# Substitutions in a minibinder against ribosomal-protein-alanine acetyltransferase

The target is ribosomal-protein-alanine acetyltransferase from Stappiaceae.

Target sequence: MSYVEISFADEAEKASTSRAIEDRLLQSLAKENKQANNDEFILKATDENGHLLGGLRASTSYHWLLIKTLWVDDAVRGGGLGSRLVELAELEAKRLGCHGAWLDTSNETARKFYQGLGYQDFGVLGNRPDQALPDHRRWFMKKDL

Starting binder: MRERIIEVLVPKDEDGNPDESFLLTRVDEDGNVHVTFLLARGDEKETRTVVLSEEEYERAKEEIRRLYVEAARAYRRR

Backbone model:
């Protein structure tokens, strides 16, 4: 029986090990799938003077958009920029061949925001009363595009 | 790094709030730049996309942005 060594990558090797694992996985998935479109994009919203107003980070995988980050400057919050960024991300995802979008959030205000855009819960992570942060929730939400 | 940046220029209105209008800039797989001009005021909007080469866009980008901001402001005043 061959010996197998399992260890945590040290700090010097984290990036290269991560790339090596990702490359091997992507190579394996390409053998199994005709269209495993993996795209990553950022919507960067600025005013005419170059000041950052907001942004949205996203990726696509197997015809699903994942919204990773949505940020809107507090000074302009409530003016519709957040919903506009999500709608633009959904449009780009459709252009890339996606039929759905998903995200997760632990912020109930964000959950209500996404509900207003047509997202629905499909899962919730919660803590037991005897665990740390017993009131913490994480909602997983999706929308057909 | 693989993350593409899609730039969204949002002019400010008189109160300093983001305008409904925006200029979207996306680079396609061939390196061509798709510039989308959206002008909006309530229920009214006009949209147009032009495709430029990288060289054309770099030569004209500051002028395009300046003219667009002026157009957005004029559209709001109608």

Every structure and binding outcome described here is a computational prediction, not a measurement.

## E3L and K12H

Introduced into the starting binder, E3L and K12H are a large setback for predicted binding. Binder E3 lies against target E40 and I42 and forms a salt bridge with target R57, while loop residue K12 pairs with target D47. Leucine has no charge and histidine is mostly neutral, so both pairings are probably lost. The variant cannot be placed reliably, and the parent sequence, meaning the best design so far, is unchanged.

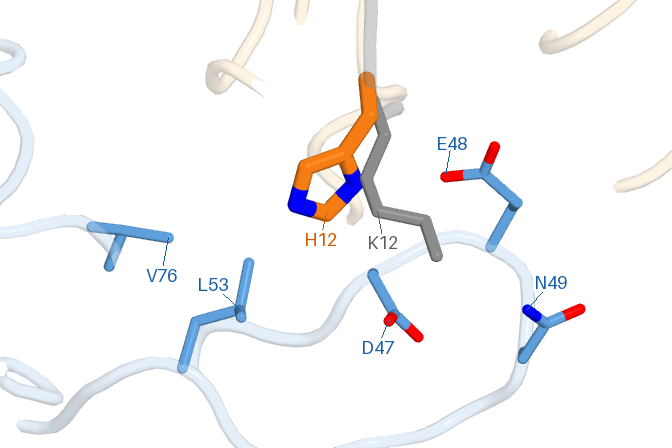
K12H near target D47 and E48, with the old side chain gray, the new one orange and target residues blue. Only one of the repeated predictions is pictured each time, with dashes for its possible hydrogen bonds; only those that persist from model to model count as bonds in the text.

## V8Y and R26Y

In terms of predicted binding to the target, V8Y and R26Y make the binder far inferior to the parent sequence. V8, in the binder's first strand, makes backbone hydrogen bonds with target K44 and T46 and fits against target A45 and L88. Tyrosine may be too bulky there. R26Y removes a positive charge near target R95, but no dependable pose emerges to show either effect.

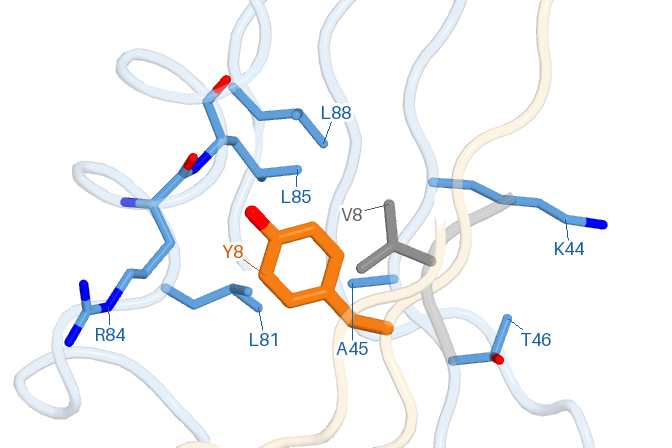
V8Y among target K44, A45, T46 and L88.

## R4I and G16L

With R4I and G16L in place, the binder is predicted to bind much worse. Binder R4, in the first strand, forms salt bridges with target D39 and E92 and rests on target F41. Isoleucine offers neither its charge nor its reach. Leucine may also strain the binder loop at G16, which only grazes target V76. With the pose uncertain, either explanation remains open.

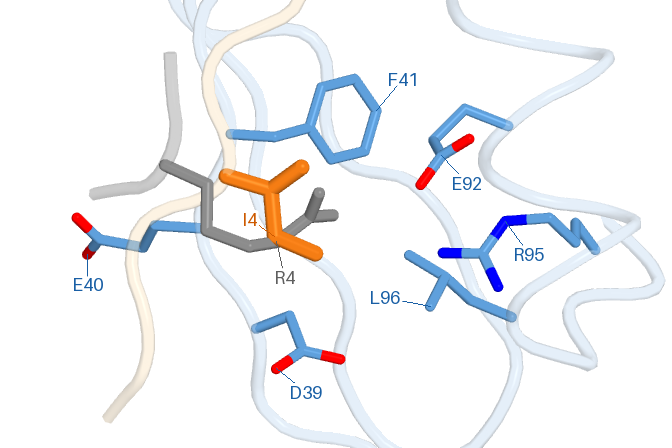
R4I near target D39, F41 and E92.

## V10A and F22L

In this model, V10A and F22L appear to leave the binder worse at binding. In the binder loop, A10 keeps the backbone hydrogen bond to target T46 but loses valine's contact with target L53. In the second strand, L22 still meets target R84 but no longer reaches L88. Binder K12 also loses its salt bridge with target D47, while binder K45 gains one with target E87. Reduced nonpolar contact is a likely cost.

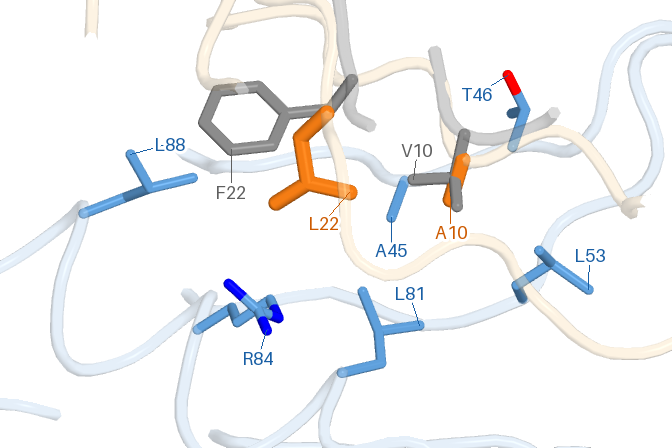
V10A and F22L with target L53, R84 and L88.

## V8I and F22P

In this binder, V8I and F22P are predicted to reduce binding sharply, and no trustworthy complex results. Isoleucine enlarges the side chain that faces target A45 and L88. Proline removes the ring covering target R84 and L88 and, lacking an amide hydrogen, could disrupt the binder's second strand. Proline is the likelier cause, but the pair gives no separate verdict on I8.

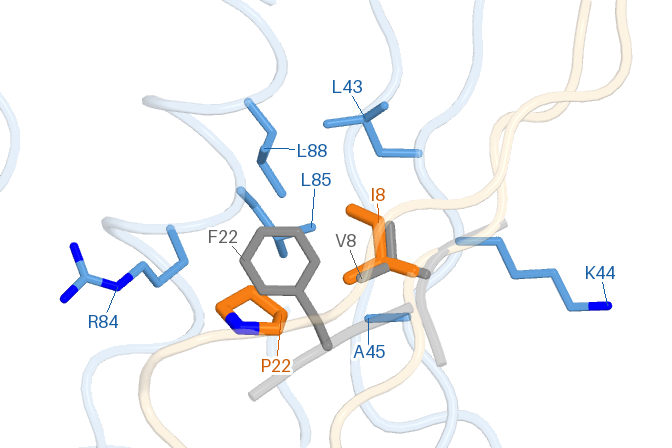
V8I and F22P near target A45, R84 and L88.

## I5V and T47S

For binding to the target, I5V and T47S are predicted to be beneficial. Binder V5 touches target K44 just as isoleucine does, and valine is similarly suited to a strand. Position 47, in the binder's fourth strand, has no persistent target contact with either side chain. The contacts do not explain the gain. Both substitutions enter the parent sequence.

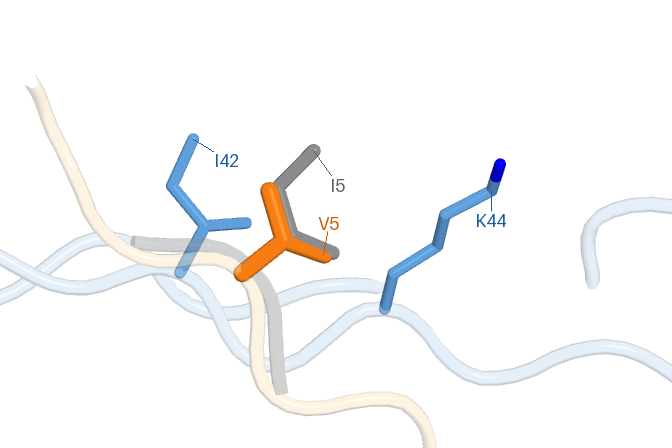
I5V beside target I42 and K44.

## K12R and L24F

Introduced together, K12R and L24F are a setback for predicted binding. Binder R12 preserves the salt bridge with target D47 and the backbone hydrogen bond to target E48. F24, in the binder's second strand, meets target L88 as leucine does. Both side chains grow without finding new partners, and the contacts leave the decline unexplained.

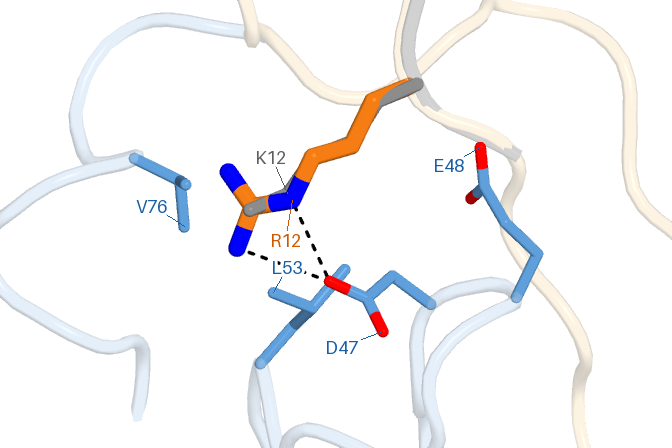
K12R beside target D47 and E48.

## E20L and F22L

E20L and F22L make the binder far inferior to the parent sequence in computed binding. Binder loop residue E20 only skims target R84, whereas L20 settles against G80 and R84. L22, however, scarcely reaches target R84 or L88, and binder K12 loses its pairing with target D47. Both variants containing F22L thus show poorer coverage of this helix, suggesting that the aromatic ring matters. Removing a negative charge near the arginine may add to the cost.

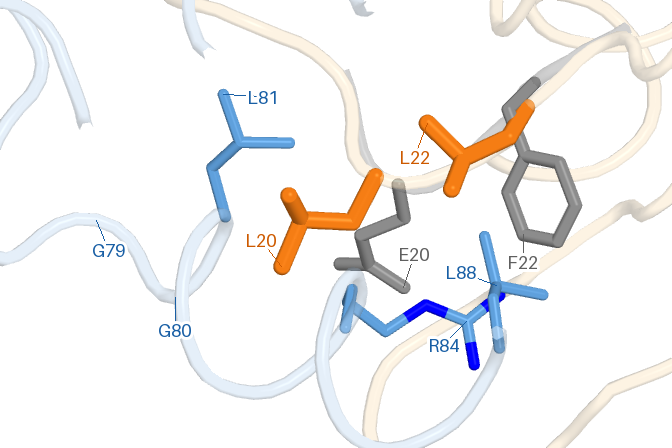
E20L and F22L beside target G80, R84 and L88.

## R4F, P11T and A40G

With R4F, P11T and A40G in place, the binder is predicted to bind better. Binder F4 keeps the backbone hydrogen bonds to target E40 and I42 and lays its ring against target F41, E92 and L96. Arginine's salt bridges disappear, but so does its likely repulsion from target R95. Binder T11 contacts target E48 more fully than proline does, while binder G40 makes no lasting contact.

Nearby, binder R2 gains a backbone hydrogen bond with target E40, and binder E3 loses its salt bridge with target R57. An aromatic ring seems to suit this partly nonpolar site, although the credit cannot be divided. All three substitutions are carried forward.

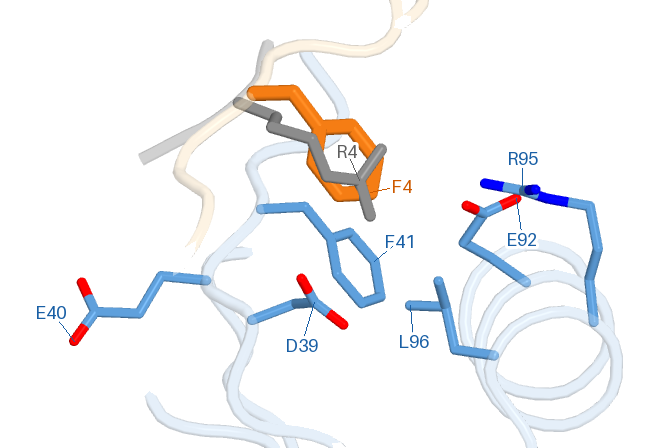
R4F among target F41, E92, R95 and L96.

## V10Q and V69R

In this model, V10Q and V69R appear to leave the binder much worse at binding. Binder Q10 retains its contacts with target T46 and L53 and adds a hydrogen bond to R84, but loses valine's contact with A45. R69, in the binder's helix, turns a marginal contact with target E48 into a salt bridge. These polar gains may not repay the cost of stripping water from an amide beside nonpolar residues.

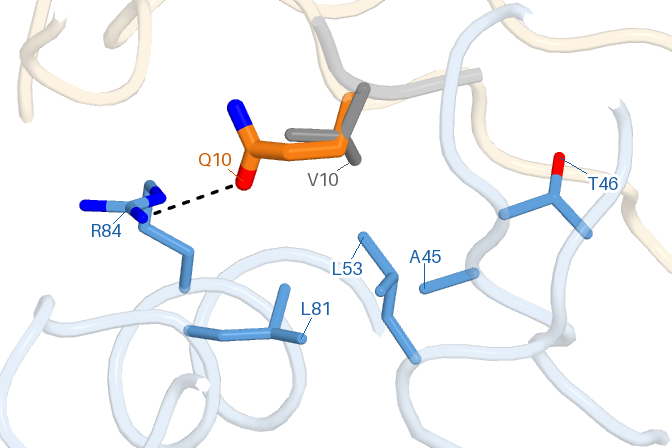
V10Q near target A45, L53 and R84.

## L9R and R73N

In this binder, L9R and R73N are expected to reduce binding. L9, in the first strand, only brushes target T46, D47 and E48. Arginine lies against E48 and hydrogen-bonds to its backbone. Binder position 73 has no stable target contact in either the parent or the variant. The contacts do not account for the loss, though asparagine could weaken the binder's helix.

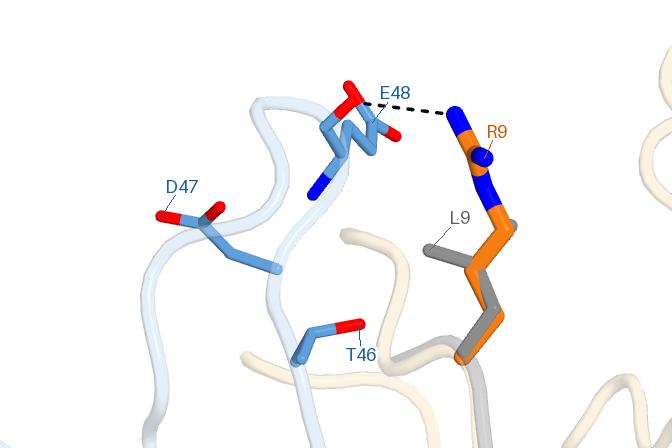
L9R beside target T46, D47 and E48.

## V10K, L24M and R65N

For binding to the target, V10K, L24M and R65N are predicted to be very harmful, and the pose becomes unreliable. Lysine brings a charge to where binder V10 meets target A45 and L53. Methionine replaces the leucine facing target L88, and asparagine shortens the binder helix side chain that bonds to the backbone of target E48. Alongside V10A and V10Q, this suggests a preference for valine at position 10, although none of these substitutions is tested alone.

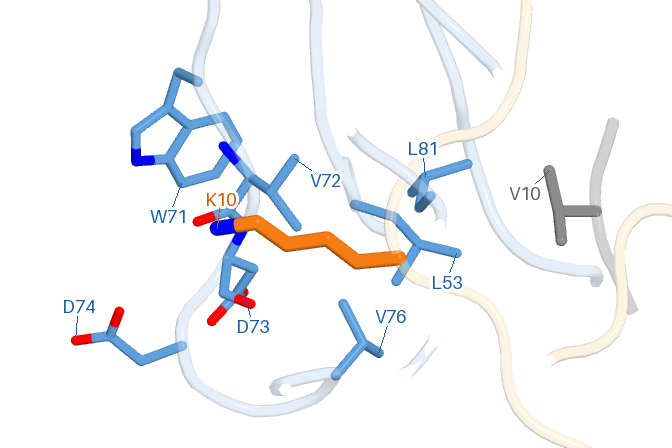
V10K laid onto the parent's pose, near target L53, V76 and L81.

## F4R, D19S and E20L

Introduced into the parent sequence, F4R, D19S and E20L are a large setback for predicted binding. Binder R4 regains its salt bridges with target D39 and E92, but gives up L96 and again sits near the positive R95. Binder R2 loses its backbone bond with target E40. In the loop, S19 makes no regular contact and L20 again meets target G80 and R84. The result fits an aromatic preference at position 4, but E20L, present in the earlier steep decline with F22L, could also be responsible.

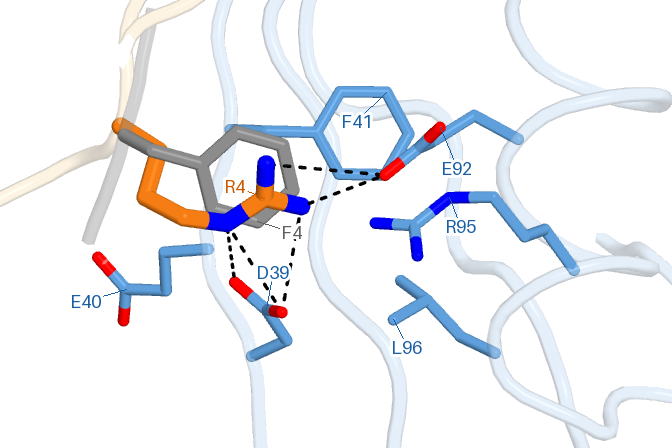
F4R near target D39, E92, R95 and L96.

## D19S and E20K

In terms of modelled binding, D19S and E20K make the binder inferior to the parent sequence. Binder position 19 has no consistent target contact before or after. K20 hydrogen-bonds to target R84, but through its backbone, which requires no lysine. The pair replaces two acidic residues with a neutral and a basic one near that arginine, so less favorable electrostatics is a reasonable inference.

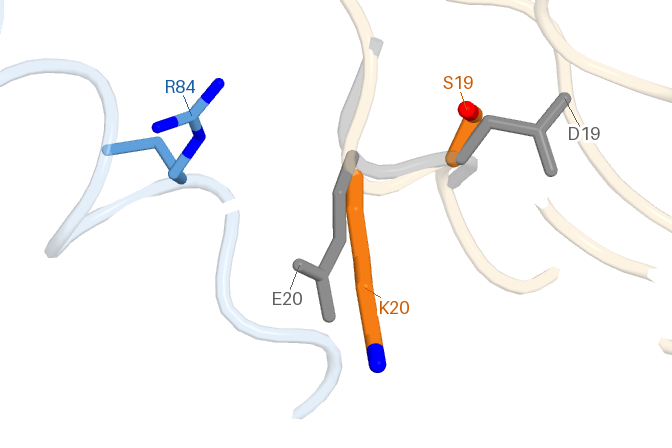
E20K and D19S near target R84.

## P18L and R73D

With P18L and R73D in place, the binder is predicted to bind worse. Binder L18 exchanges proline's contact with target G79 for contacts with V76 and L81, while D73, like the arginine it replaces, holds no target contact. The new contacts do not explain the decline. Losing proline may loosen the loop, or aspartate may destabilize the binder's helix.

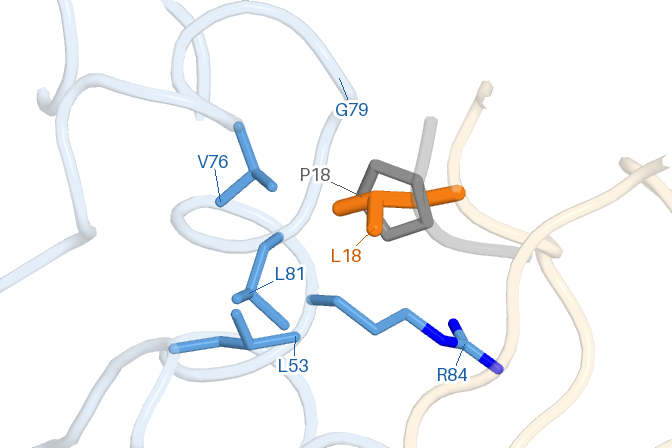
P18L among target V76, G79 and L81.

## F4Y and V69L

In this model, F4Y and V69L appear to leave the binder better at binding. Binder Y4 keeps the backbone pairing and the ring contacts with target F41 and E92. It loses L96 but gains a hydrogen bond to E92. Binder L69, like valine, only grazes target E48. Tyrosine's hydroxyl is the more evident explanation, though leucine may help by favoring the helix. Both substitutions are kept.

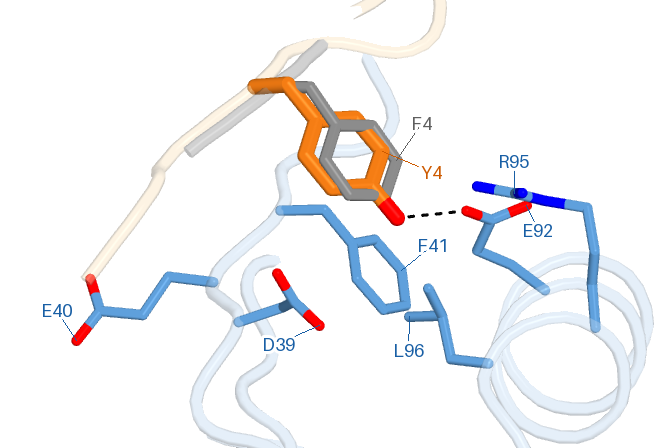
F4Y beside target F41 and E92.

## What the target asks of a binder

This last variant is the best overall. It carries R4Y, I5V, P11T, A40G, T47S and V69L, has a confidently modelled interface, and is predicted to bind far better than the starting design.

Final binder: MREYVIEVLVTKDEDGNPDESFLLTRVDEDGNVHVTFLLGRGDEKESRTVVLSEEEYERAKEEIRRLYLEAARAYRRR

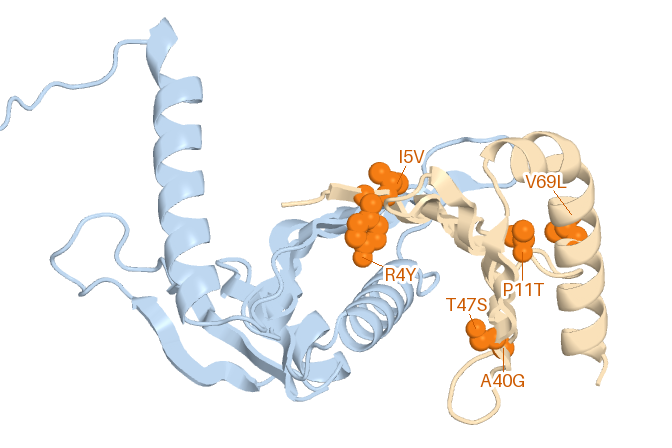
The final complex, with the target pale blue, the binder pale orange and side chains that differ from the start shown as orange spheres.

The predictions favor a binder that pairs with the target's strand, using the backbones of binder positions 2, 4, 6, 8 and 10 to hydrogen-bond along target E40, I42, K44 and T46. Position 4 does best with an aromatic ring against target F41, especially tyrosine, which can also bond to E92. Compact, branched nonpolar side chains suit the rest of this edge: binder I6 against target L43, V8 against A45 and L88, and V10 against L53.

On the neighboring target helix, the favored arrangement has binder F22 covering R84 and L88, L24 supporting it at L88, and acidic residues at positions 19 and 20 near R84. Binder L9, T11 and R65 engage target E48.

Because substitutions are always tested in groups, the cautions are provisional. The predictions disfavor variants with a much bulkier residue at position 8, a smaller or polar one at 10, no ring at 22, or no acid at 20. Added salt bridges and hydrogen bonds do not by themselves ensure better predicted binding, particularly when nonpolar contact is given up to make them.